The target is a DUF2695 domain-containing protein from Planctomycetota, and the sequence used may be a single domain of it. Its binding site combines a helical surface with an adjoining loop.

Target sequence: MSDPKADARAKLGLSADQFKSLRAFLDGSSFKIKPVCDHSHTRTEEWAGRMGLDMEALVDVLKSMGGACDCKVLAQVTPDKFGW

The binder was a 121-residue nanobody (VHH), starting from this sequence: QVQLQESGGGLVQAGGSLRLSCAASGRISRSILVGWFRQAPGTEREFVAAIGTYRGTTYYADSVKGRFTISIDKAKNTVYLQMNSLKPEDTAVYYCAAGEIEPSGNLEVYWGQGTQVTVSS

In silico complex, binder last:
Amino acid sequence: MSDPKADARAKLGLSADQFKSLRAFLDGSSFKIKPVCDHSHTRTEEWAGRMGLDMEALVDVLKSMGGACDCKVLAQVTPDKFGW
Amino acid sequence: QVQLQESGGGLVQAGGSLRLSCAASGRISRSILVGWFRQAPGTEREFVAAIGTYRGTTYYADSVKGRFTISIDKAKNTVYLQMNSLKPEDTAVYYCAAGEIEPSGNLEVYWGQGTQVTVSS
């Protein structure tokens, strides 16, 4: 018996608070930066490295959910996919 | 929590250069971003430049791109802003800022006290 949203949360491997932190970092609002999309995961990797997480694993899972780059992570990997 | 002290401000002629320094009291690498903002009288504080402490990714406001360079020396716990081709419009108080991720996941921003930069024509 599986819950698709619980399966998605398990695959993501972040807490709800960590996920909110990632999204806030990517949108630049906390530091008043307007990010320019460079079609990479450079900003996700910056965040993951600071958090001590496996960058490659996180980027791979985000790609599988439609997050082809930092801007697509914001647009496609949304809280509702996780029941958040 | 990091404490920040700016230095290197002063009076300079248009076209000149200055280098600002921001010394951190705690480990600068605890911050995910460190950067510079500025505020001229009668205006809101605006973003100038930032650098990521893990990978060194840089960010610049359009108004300074190509003229200003941000860099970090982690061993000295210091962030620099090299300002070239200065214009009177660059006149402002420059603030160092550091963003730290709190246990809650929120990004908290810590500010220095500011250093005055005045560019005369």

All structures and binding outcomes here were computed, and none was measured. Numbering runs sequentially along each chain rather than following an antibody scheme. Residues belong to the binder unless marked as the target's.

At the start, binder residues from the framework and all three CDRs surrounded target F31, in the loop. CDR1 also reached target F25, W47 and R50, while CDR2 lay along the helix bearing target E45 and E46. Each trial was made on, and compared with, the best design so far.

In trial 1, S31R+G52Y+G99R was predicted to weaken recognition of the target. The original residues, in CDR1, CDR2 and CDR3, had only grazed target R50, E46 and F31, respectively. The variant could not be placed reliably on the target. Three large side chains may have crowded the interface, but their effects could not be separated.

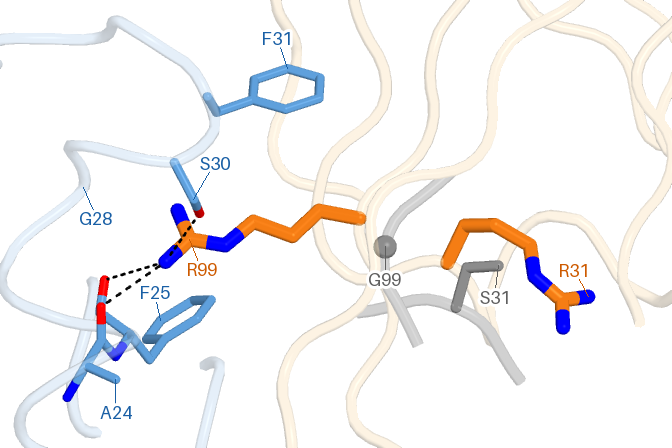
G99R and S31R are shown with target F25, S30 and F31, with old side chains gray, new ones orange and target residues blue. Throughout, dashed lines are the polar contacts of just the one model drawn; a bond that most other predictions lack is treated as absent in the text.

In the G35N+G52D+S104P variant of trial 2, the binder's predicted hold was much weaker. G35 in CDR1, G52, and S104 in CDR3 had made marginal contact with target F31, E46 and D17, respectively. No dependable binding geometry emerged. An aspartate near target E46 could have been repelled, although the other edits may also have contributed.

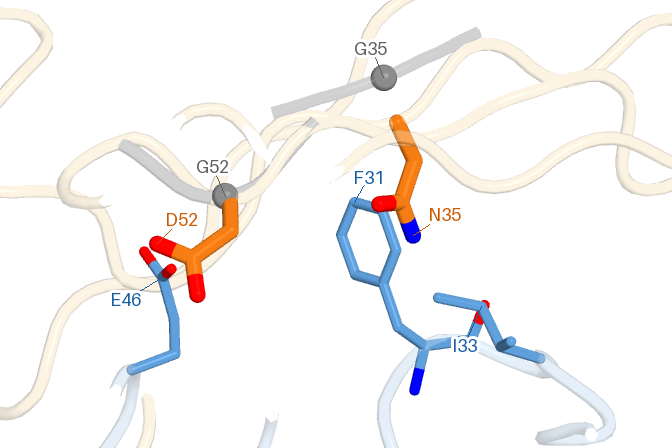
G52D and G35N are shown with target F31, I33 and E46, the variant laid onto the earlier design's pose.

Trial 3, A50R, amounted to a large downgrade in predicted binding. This CDR2 alanine had rested against target F31, and the arginine variant had no reliable placement. A long, charged side chain probably suited neither the space nor the nonpolar ring.

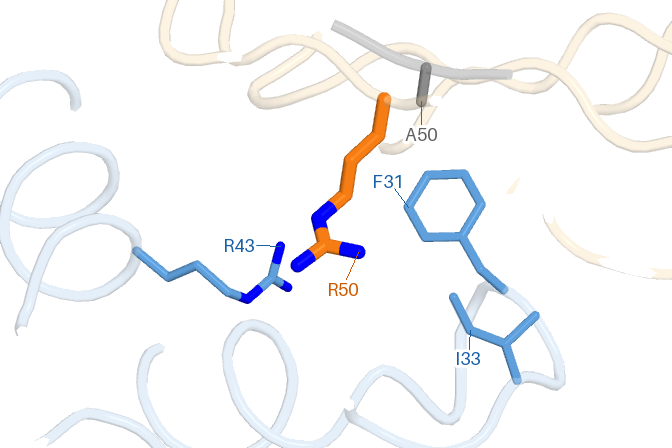
A50R is shown with target F31, I33 and R43.

In trial 4, I32F+Y54T+G105R was strongly unfavorable for predicted binding. I32 in CDR1 had nestled against target F25, W47 and R50. Y54 in CDR2 had touched target G49 and M55 and made a backbone hydrogen bond to target E46, while G105 in CDR3 had made one to target S21. With three contact points altered and the resulting complex uncertain, no single cause could be assigned.

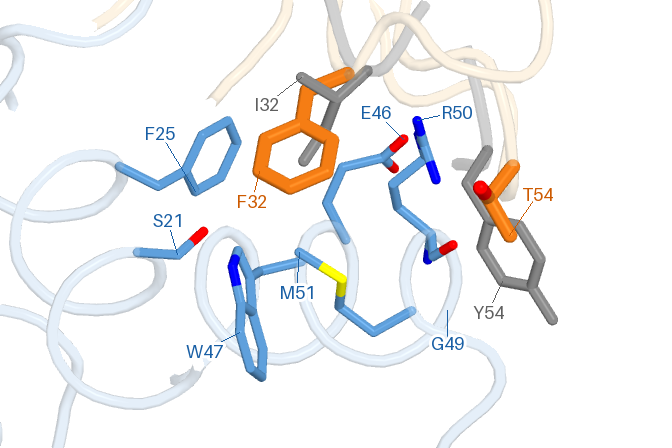
I32F and Y54T are shown with target F25, E46, W47, G49 and R50.

The trial 5 variant, Y54F, was predicted to be roughly affinity-preserving. Phenylalanine kept the backbone hydrogen bond to target E46 and the contacts with target G49 and M55, suggesting that the tyrosine hydroxyl contributed little. The edit was not carried forward.

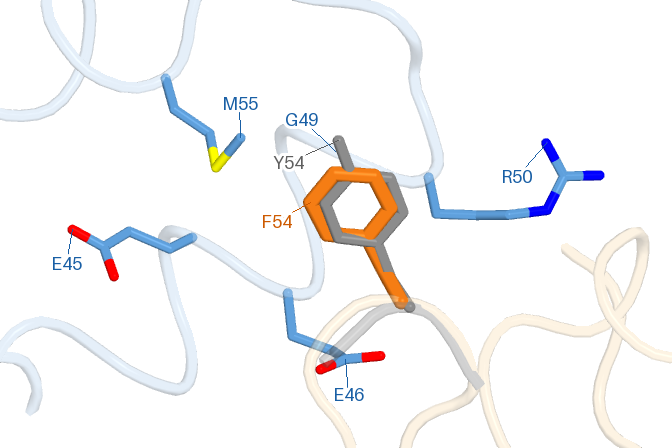
Y54F is shown with target E46, G49 and M55.

In trial 6, L33K+V34L+G105Y was modelled as a compromised binder. In CDR1, L33 had lain against target F25 and F31, and V34 had just brushed target F31. G105 had bonded to target S21. The variant's position was unresolved. Placing a charged lysine between aromatic rings was a plausible cost, though it was not tested alone.

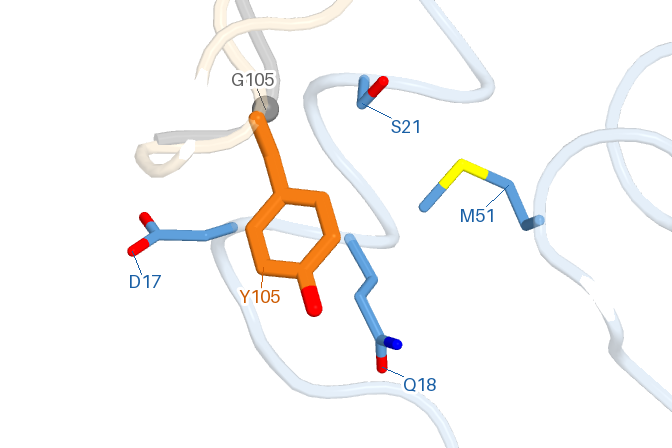
G105Y is shown with target D17, Q18, S21 and M51.

With R30K+G35I+T53S in trial 7, predicted recognition continued essentially unaltered. K30 in CDR1 and S53 in CDR2 retained backbone hydrogen bonds to target R50 and E46, respectively, as bonds made through the main chain often can. I35 and L107 gained contact with target F31, but F37, A50 and A97 lost it. Contacts around the ring seemed to have been traded, and the edits were not kept.

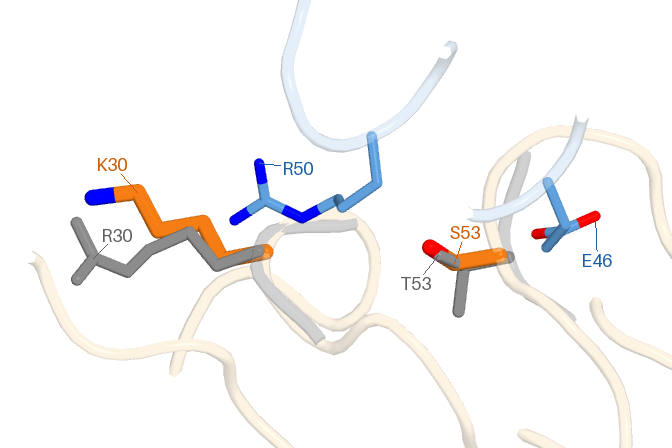
R30K and T53S are shown with target E46 and R50.

In the R55E+Y59V+L107F variant of trial 8, the computed hold on the target was far weaker. In CDR2, R55 had formed a salt bridge with target E45, and Y59 had touched target I33 and hydrogen-bonded to target R43. L107 in CDR3 had met target S30. No trustworthy arrangement was obtained. A glutamate facing target E45 and E46 may have been repelled, but the edit was not isolated.

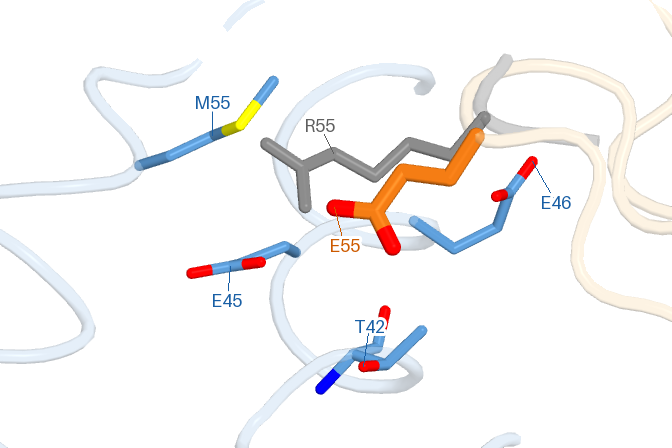
R55E is shown with target T42, E45 and E46, the variant laid onto the earlier design's pose.

Trial 9, R55N+G105N+L107R, amounted to a neutral change in predicted binding. N55 gave up the salt bridge but kept the backbone hydrogen bond to target E46. N105 made no lasting contact, R107 only skimmed target S30, and R30 lost its bond to target R50. New interactions of Y54 with target R50 and T57 with target E46 may have compensated. The salt bridge thus appeared dispensable here, and the starting design remained the best so far.

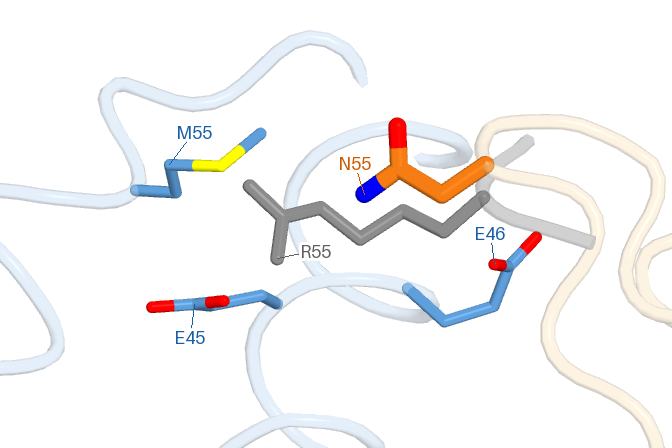
R55N is shown with target E45, E46 and M55.

In trial 10, V34D+Y59R+L107M was unfavorable for predicted binding. The binder shifted on the target. D34 formed a salt bridge with target R50 but sat near the like charge of target E46. R59 faced another like charge, target R43, to which the tyrosine had hydrogen-bonded. M107 reached target F25 and F31, yet I32 left target F25, and S29 and R30 lost their bonds to target R50. Repulsion and displacement probably outweighed the gains.

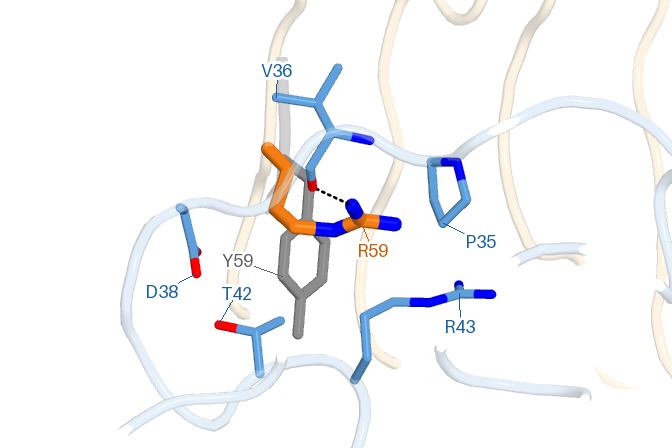
Y59R is shown with target D38, T42 and R43, the old binder laid onto the new pose.

The trial 11 variant, I32L+G52L+R55L, was computed to be about affinity-preserving. L32 kept contact with target F25 and R50 but not W47. L52 pressed against target E46, and L55 retained the contacts with target E45 and E46 apart from the salt bridge. Elsewhere, A50 lost contact with target F31. Offsetting effects could not be excluded, and the edits were not kept.

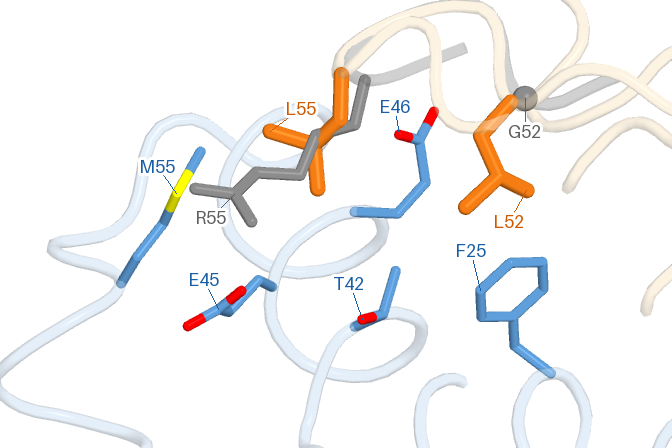
R55L and G52L are shown with target T42, E45 and E46.

In trial 12, L33F+G99S+G105A was modelled as a severely compromised binder. The edits replaced the leucine against target F25 and F31 and the CDR3 glycines near target F31 and S21. The complex could not be modelled with confidence. A rigid ring may have fitted poorly where leucine had sat, but the contacts did not establish a cause.

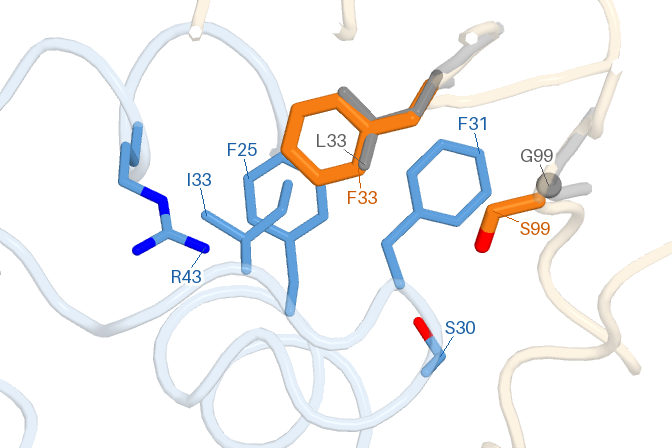
L33F and G99S are shown with target F25, S30 and F31.

With R55K in trial 13, predicted recognition improved. Lysine retained arginine's interactions, including the salt bridge with target E45. Framework R45 gained a backbone hydrogen bond to target K32, and T57 gained a hydrogen bond to target E46. The slimmer cation may have let its surroundings settle while still complementing the acidic patch. This variant became the best design so far.

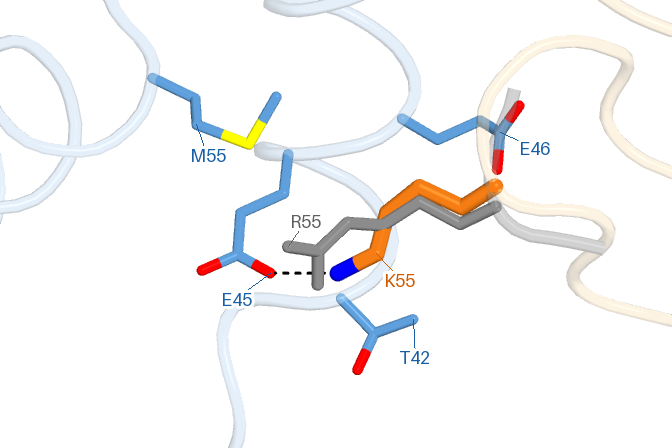
R55K is shown with target T42, E45 and E46.

In the S31I+Y54L+S104L variant of trial 14, the predicted hold was much stronger. I31 made a backbone hydrogen bond to target R50, while those from S29 and R30 disappeared and T53 gained a hydrogen bond to the same residue. L54 kept its backbone bond and lay against target E46, G49 and R50, leaving target M55. L104 met target D17 and made a backbone bond to target S21, although R45 lost its bond to target K32. Closer seating along the helices may explain the gain, which could not be credited to one edit. All three were carried forward.

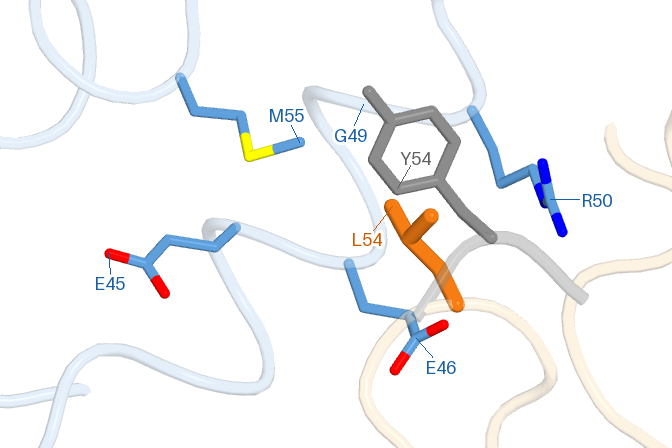
Y54L is shown with target E46, G49, R50 and M55.

Trial 15, G52L, amounted to a large downgrade in predicted binding. Leucine again pressed against target E46, but in CDR3, I101 lost contact with target R50, and L104 and G105 lost backbone bonds to target S21 and W47, respectively. The added bulk may have tilted the binder. Since trial 11 had tolerated this edit, its cost apparently depended on the surrounding residues. Glycine was retained.

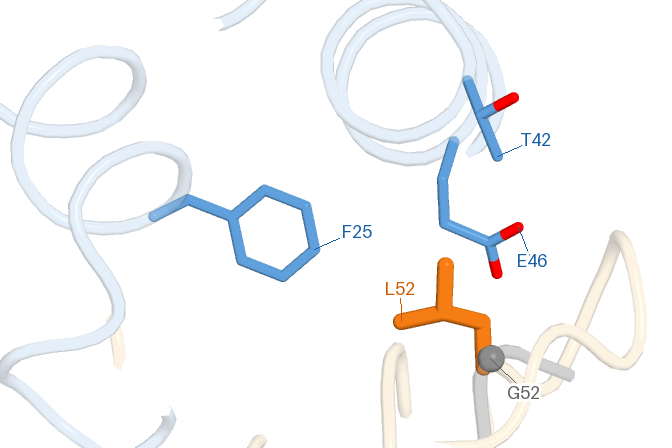
G52L is shown with target F25, T42 and E46.

In trial 16, I32L+G99L+G105Y was favorable for predicted binding. L32 preserved isoleucine's contacts with target F25, E46, W47 and R50. L99 reached target F25, S30 and F31, where glycine had offered almost nothing. Y105 lay against target D17, Q18 and M51, and its backbone bonded to target S21 in place of W47. R45 regained its bond to target K32, while L104 left target D17. Fuller coverage of nonpolar surface probably helped, although no edit was isolated. G105Y had also appeared in the weaker trial 6 variant, so it did not ensure a gain. All three edits were kept.

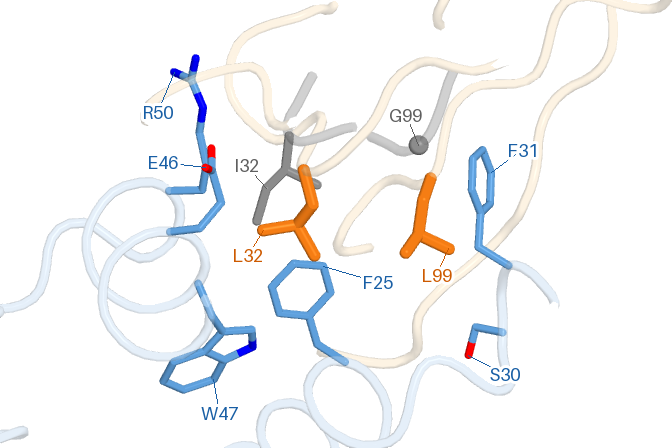
I32L and G99L are shown with target F25, S30, F31, W47 and R50.

The best design overall carried S31I+I32L+Y54L+R55K+G99L+S104L+G105Y. Its interface was modelled with confidence, and its predicted binding was far better than that of the starting design.

Final sequence: QVQLQESGGGLVQAGGSLRLSCAASGRISRILLVGWFRQAPGTEREFVAAIGTLKGTTYYADSVKGRFTISIDKAKNTVYLQMNSLKPEDTAVYYCAALEIEPLYNLEVYWGQGTQVTVSS

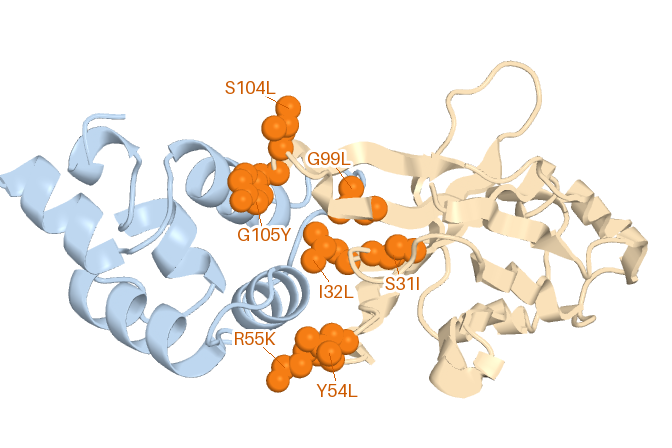
The whole final complex is shown with the target pale blue, the binder pale orange and side chains that differ from the start as orange spheres.

Overall, the predictions favored nonpolar coverage of target F25 and F31, supplied by leucines at binder positions 32, 33 and 99, with F37, A97, L107, V109 and a small A50 completing the surroundings. Along the target's E45–R50 stretch, they favored backbone hydrogen bonds from positions 31 and 53–55, with lysine at 55 facing the glutamates and glycine at 52. The best design also kept F47 and Y59 against target I33 and placed I101 and Y105 against target M51. Its I31, L54, L104, L32, L99 and Y105 were supported only in combination.

The clearest changes to avoid were arginine at 50 and, in the improved background, leucine at 52. Combined edits also argued, less firmly, against charged residues aimed at the aromatic patch, replacement of L33, acidic residues near target E45 and E46, and a positive charge facing target R43.